User: The target is TsaB, the tRNA (adenosine(37)-N6)-threonylcarbamoyltransferase complex dimerization subunit type 1.

Target sequence: MIVLGVDTSGPYTSLGLIDGSNKKELNYRERPFAHSEMINVLFEILMKQTGLSPSSIDLIAVSVGPGYFTALRVGLSFAKALAFSLGIPLISVNTLDALARQAPDVDMPVIALVEAQKDFLYAAKYRKVKGETMREREPALLRLREVREEKALFVGSGAIKFRDELQRLPEPCPDFPSGLTVAASGLERFLSGERDDPVKLEPFYMKLPDIKKHGRP

Starting minibinder: MKLEDLSDEEVERVVEEELKKRGFFPSPPFGFAYLADENDGSLDAIVIHGNKIYEIKNFKKLLER

A model of the two together, with the target as the first chain:
Amino acid sequence: MIVLGVDTSGPYTSLGLIDGSNKKELNYRERPFAHSEMINVLFEILMKQTGLSPSSIDLIAVSVGPGYFTALRVGLSFAKALAFSLGIPLISVNTLDALARQAPDVDMPVIALVEAQKDFLYAAKYRKVKGETMREREPALLRLREVREEKALFVGSGAIKFRDELQRLPEPCPDFPSGLTVAASGLERFLSGERDDPVKLEPFYMKLPDIKKHGRP
Amino acid sequence: MKLEDLSDEEVERVVEEELKKRGFFPSPPFGFAYLADENDGSLDAIVIHGNKIYEIKNFKKLLER
Repeated sequence: MIVLGVDTSGPYTSLGLIDGSNKKELNYRERPFAHSEMINVLFEILMKQTGLSPSSIDLIAVSVGPGYFTALRVGLSFAKALAFSLGIPLISVNTLDALARQAPDVDMPVIALVEAQKDFLYAAKYRKVKGETMREREPALLRLREVREEKALFVGSGAIKFRDELQRLPEPCPDFPSGLTVAASGLERFLSGERDDPVKLEPFYMKLPDIKKHGRP
Repeated sequence: MKLEDLSDEEVERVVEEELKKRGFFPSPPFGFAYLADENDGSLDAIVIHGNKIYEIKNFKKLLER
């Protein structure tokens, strides 16, 4: 199977292509005003550089967040349009799951952290078991103080931001998903029998706790 | 594969030097895409400047100088 992975959850556009053992990745640091225009250009470059036709792609995997909300819409819109045009399946990947997969195989828990608004973090907890990354605690919006005492390997942009307050980060620490990790994660979900309805896919979002509007000091 | 350790300014400088050697003198800014191949560990830089695309093969080796 030839699998295209798309990540736009952060300041990068990452396109990964898996063709059996042949794995290529094109990464571009996004400028604030060019997201939708650049992703199509980057896809064309990747196809040219690999010598593959778009029609040879069998599956598209796309990260749906958490992450930079506007950027996530660009990646998801691109992936939906391409999957529709090619008549192929589209499968979603959670950003936290992809980040945890990028962590090294260690005999300790992994916590993925992605920045949210204010002092909140999107957080999820995982365990590495014989090369597999298994979710132990579901994604939640947490404050730093709710996770910083955990004995875990921390990954993600949130981990990098607060590295001086966390137990351990890998070197290097993955900040955002790679397109290859998204492709691999999506392929695993697809082979397990999971399917997504492209019409219903939307960026992952968790509502922040209510903010007091009249709680003046 | 240690591109994440370099600043954008460091990458831009290496790219400018390599393009100058090839007789190209594009004015910054330019866009950078990195093509990584997991099979052979190669890393190429794709420089995007207006409607022009430049390819710097074996970019990882340039960084190791």

Advisor: Every structure and effect on binding here is a computed prediction, not a measurement.

User: True or false: E38F+N39H makes the binder a weaker binder of TsaB.

Advisor: False; predicted binding barely shifts, so the starting design remains the parent. In a binder loop, F38 keeps the backbone hydrogen bond to target K23 and adds contact with target L180, while H39 loses the hydrogen bond to the backbone of target S21. The gain and loss may cancel.

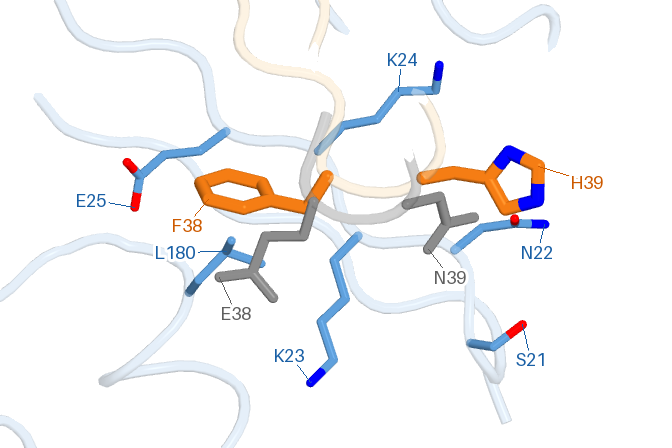
E38F+N39H near target S21, K23 and L180, with old side chains gray, new ones orange and target residues blue. In every panel, a dashed line is a polar contact in that particular model; a bond that most other predictions lack is treated as absent in the text.

User: Explain whether E38L+N39Y+K57G gains or loses affinity compared with the parent.

Advisor: It is predicted to lose affinity. In the parent, binder E38 and N39 bond to target K23 and S21, and binder K57 only grazes target Q49. The mutant cannot be placed reliably on the target, so its contacts offer no explanation and no single replacement can be blamed.

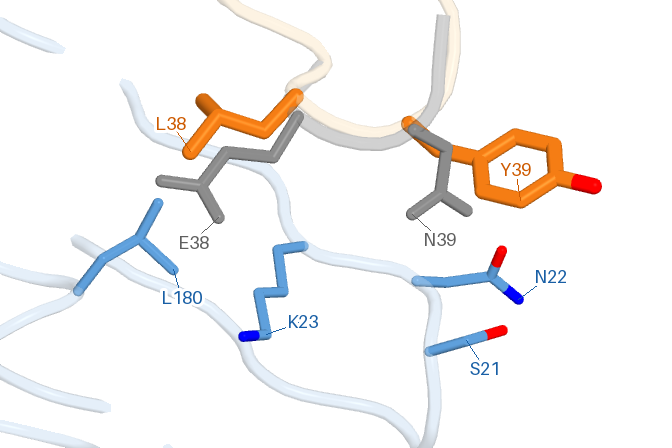
E38L+N39Y near target S21, N22, K23 and L180.

User: Judge L35A: does binding drop?

Advisor: Yes, predicted binding drops. L35, on the binder's first strand, rests against target L26 and Q49, bridging a strand and a helix. With alanine, the binding arrangement becomes uncertain. A methyl group is probably too small to fill that space.

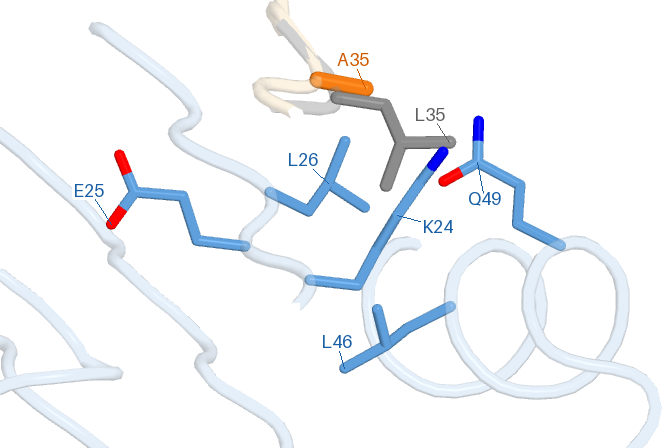
L35A near target L26, L46 and Q49.

User: Should I expect F32V to boost binding?

Advisor: Yes, a boost is predicted, and this mutant becomes the parent. F32, on the same binder strand, only brushes target N27, Y28 and R29, and valine still brushes the first two. These contacts don't explain the gain, though valine's preference for strands may help.

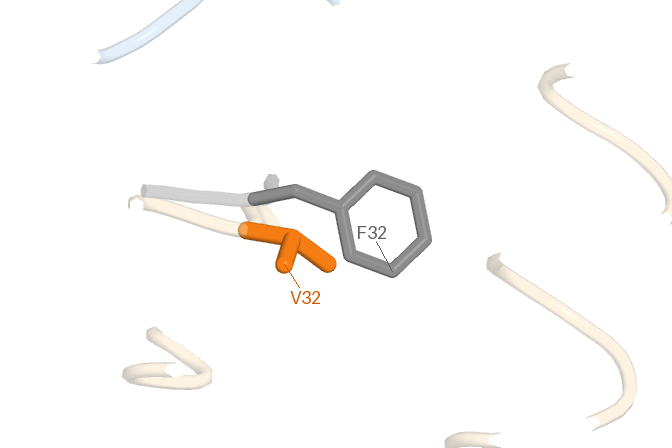
F32V, with no target residue close enough to be drawn.

User: Is F30Y a gain or a loss for binding, in your view?

Advisor: Seemingly neither; the prediction is a wash, and the parent stays. Binder loop residue F30 lightly touches target P32 and F33, whereas Y30 forms a backbone hydrogen bond with target R31. Contacts appear elsewhere too, including a backbone bond from binder V32 to target R29, but binder L35 slips off target L26, perhaps offsetting them.

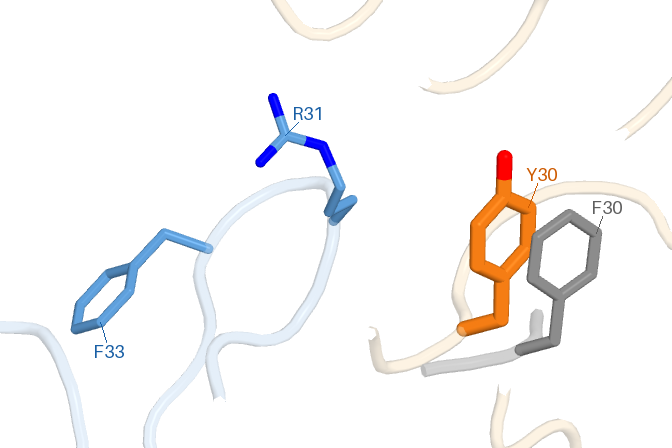
F30Y near target R31 and F33.

User: True or false: K2L+L35K+E55Y makes the binder weaker.

Advisor: True, it is predicted to be much weaker. K35 only skims target L26 and Q49, where leucine sat snugly. Binder position 2 loosens its contact with target P172, and position 55 stays marginal. The binder shifts, losing the backbone bond from its A36 to target E25 and the salt bridge from its D37 to target K24. A charge beside hydrophobic target L26 is a plausible cause, though three replacements are involved.

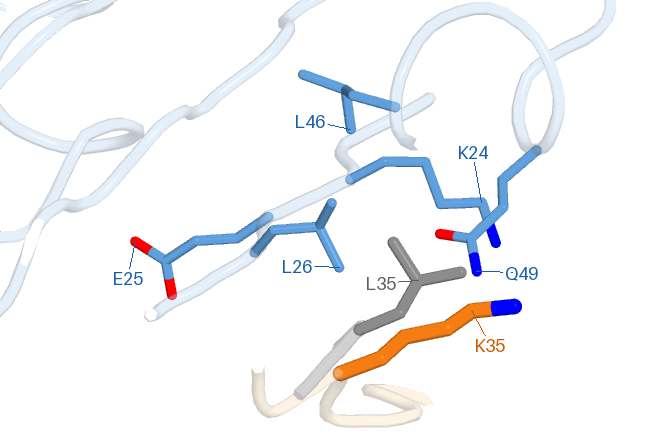
L35K near target E25, L26 and Q49.

User: Explain whether L35T+I46M gains or loses affinity against the parent.

Advisor: It loses a great deal of predicted affinity. T35 still meets target L26 and Q49, even adding a hydrogen bond to Q49, and M46 on the binder's second strand still meets target I45. However, the salt bridges to target K23 and K24 disappear. Small, polar threonine may fill leucine's space poorly, consistent with the alanine result, but methionine could also contribute.

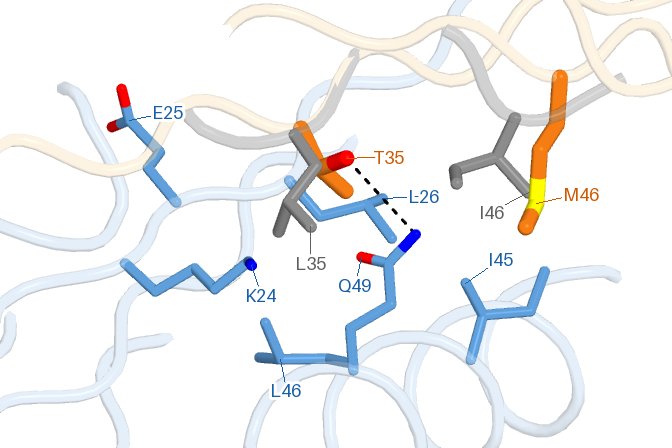
L35T+I46M near target L26, I45 and Q49.

User: Judge L3N+A33L+A36Y: does binding drop?

Advisor: Yes, it drops sharply in the prediction. On the binder's first strand, L33 keeps alanine's contacts with target L26 and Y28 and also reaches target L42 and I45. Y36 keeps its backbone bond to target E25, while N3 gives up most of leucine's contacts with target Y12, N27 and R29. The binder shifts, and its I46, I48 and I53 all leave target I45. Extra bulk at 33 may pry them away, although that replacement is not tested alone.

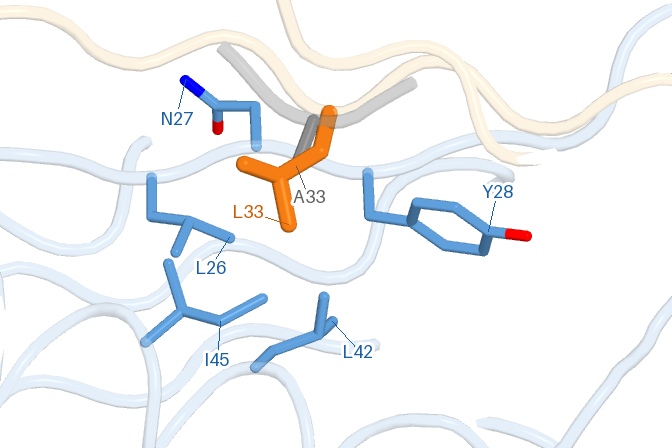
A33L near target L26, Y28, L42 and I45.

User: Should I expect L6Y to boost binding?

Advisor: No, expect essentially no change, so the parent stays. L6, in a loop near the binder's N-terminus, makes a backbone hydrogen bond to target R29, and Y6 has no lasting contact with the target. That bond appears dispensable.

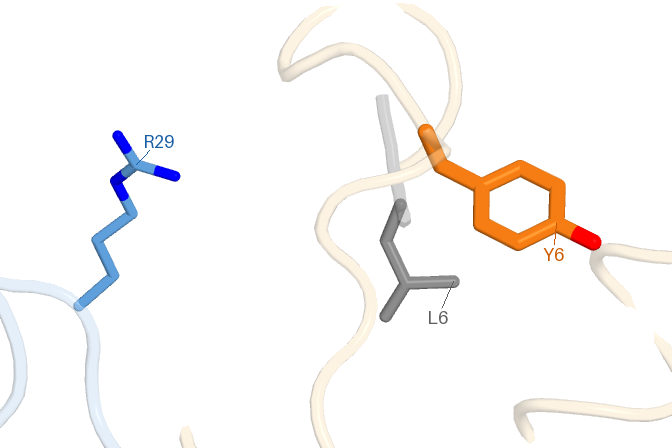
L6Y near target R29.

User: Is E38V+E55V a gain or a loss for binding?

Advisor: Seemingly a gain, and on that prediction it becomes the parent. V38 gives up the salt bridge that glutamate makes with target K23 in the F32V design, but keeps the backbone bond and side-chain contact. Position 55, on the binder's third strand, only grazes target Q49 either way. Elsewhere, binder E4 no longer sits near the like-charged target D175, and binder L3 leaves target Y12 and N27. Reduced repulsion or valine's strand preference may help, but neither replacement can be credited alone.

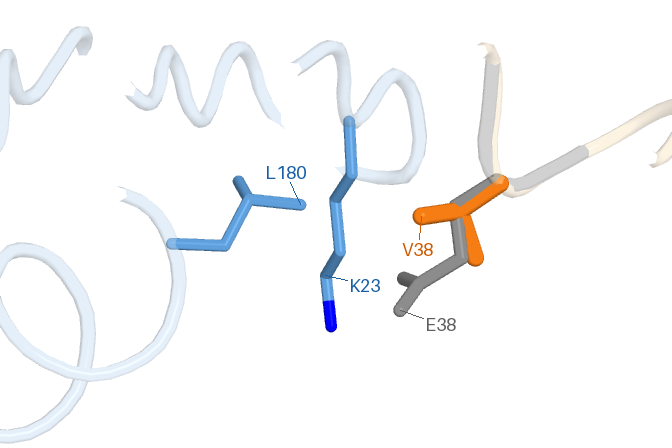
E38V near target K23 and L180.

User: True or false: I53G makes the binder weaker.

Advisor: True, it is predicted to weaken. I53, on the binder's third strand, leans on I45 of the target helix, and glycine has no side chain to maintain that hydrophobic contact. Its flexibility may also loosen the strand.

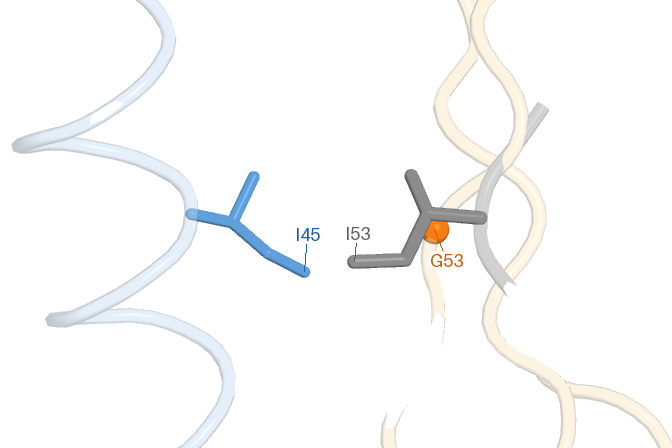
I53G near target I45.

User: Explain whether Y34F gains or loses affinity against the parent.

Advisor: Neither; predicted affinity is conserved, and the parent stays. Position 34, on the binder's first strand, pairs backbone to backbone with target N27 as either residue. The tyrosine hydroxyl seems unnecessary.

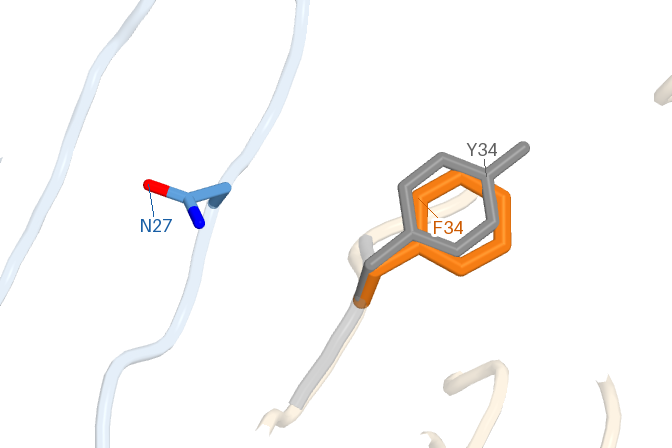
Y34F near target N27.

User: Judge S7T+E12D+L43I: does binding drop?

Advisor: No, predicted binding climbs, making this the parent. D12, in the binder's first helix, retains glutamate's salt bridge to target R31. Binder positions 7 and 43 have no persistent target contact before or after. Binder D8 now lies against target R31, while binder D37 loses some contact with target K24. A better fit around that arginine may explain the gain, but the three replacements cannot be separated.

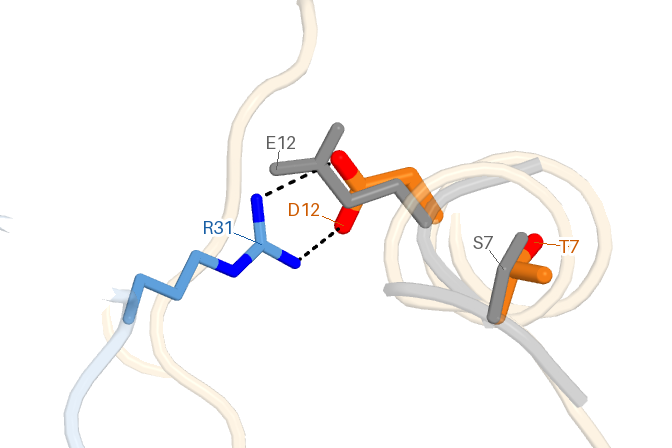
E12D and S7T near target R31.

User: Should I expect Y34I+K61E to boost binding?

Advisor: No, expect a decline. I34 preserves the backbone bond to target N27, and position 61, in the binder's second helix, makes no regular target contact as either residue. Binder D8 even gains a salt bridge to target R29, so the contacts don't account for the loss.

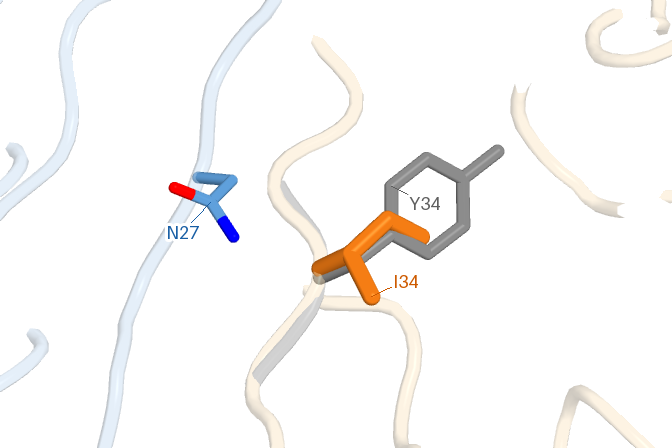
Y34I near target N27.

User: Is G31H a gain or a loss for binding?

Advisor: Seemingly neither; predicted binding is level, and the parent stays. Glycine, on the binder's first strand, hardly reaches target Y28. Histidine hydrogen-bonds to it and nestles against both Y28 and target M38, but binder I48 loses its own contact with M38. One contact may simply displace another.

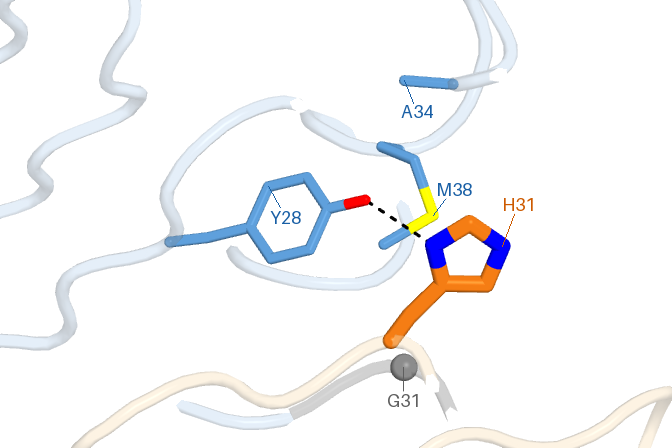
G31H near target Y28 and M38.

User: True or false: Y34I+N51D makes the binder weaker.

Advisor: True, predicted binding weakens. I34 again keeps the bond to target N27, and binder loop position 51 has no stable target contact before or after. Binder D8 gains bonds to target Y12 and R29, but binder F30 loses its bond to target R31 and binder I46 leaves target Q49. Both Y34I mutants decline while Y34F holds, suggesting that an aromatic ring matters here. Each also carries a new acidic residue, however, so this is uncertain.

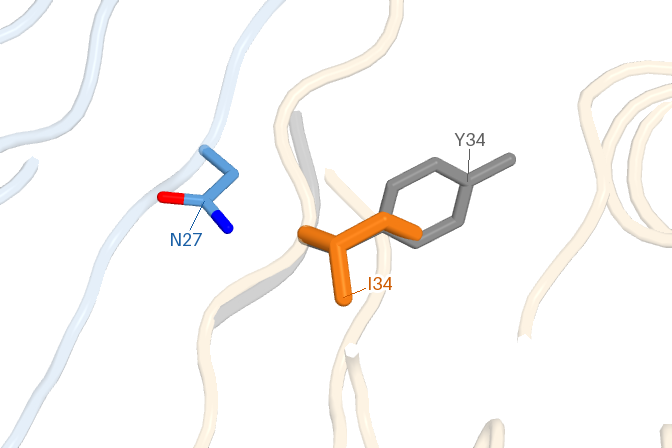
Y34I near target N27.

User: Which design is best overall?

Advisor: The one carrying S7T+E12D+F32V+E38V+L43I+E55V. It is predicted to bind far better than the starting design, with a confidently modelled interface.

Its sequence: MKLEDLTDEEVDRVVEEELKKRGFFPSPPFGVAYLADVNDGSIDAIVIHGNKIYVIKNFKKLLER

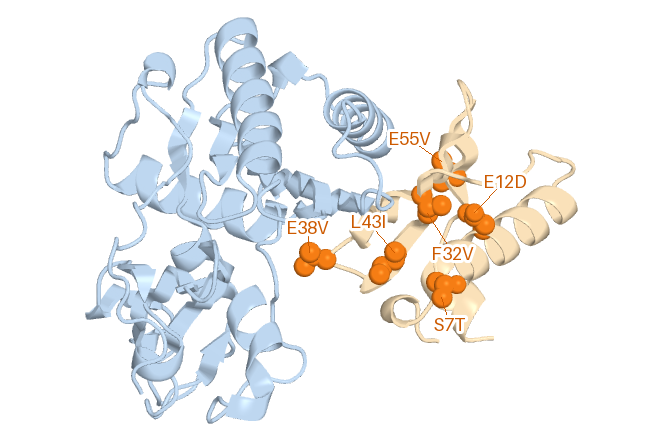
The final complex, with the target pale blue, the binder pale orange and side chains that differ from the start as orange spheres.

User: What does this target want from a binder?

Advisor: The predictions favor a binder that pairs with the target's exposed strand, with the backbones of binder positions 34, 36 and 38 bonding to target N27, E25 and K23. Tyrosine or phenylalanine suits 34, and the best design has valine at 32, 38 and 55.

They also favor a closely fitted hydrophobic face: a small binder A33 against target L26 and Y28, binder L35 against target L26 and Q49, and binder isoleucines at 46, 48 and 53 around target I45. Acidic side chains sit at the edges, with binder D8 and D12 meeting target R31 and binder D37 meeting target K24.

The clearest things to avoid are shrinking L35 or removing the I53 side chain. Polar or charged residues at 35, bulk at 33 and isoleucine at 34 also look unfavorable, though they appear only alongside other replacements. Added contacts, as at binder positions 30 and 31, bring no predicted benefit when existing hydrophobic contacts are lost in exchange.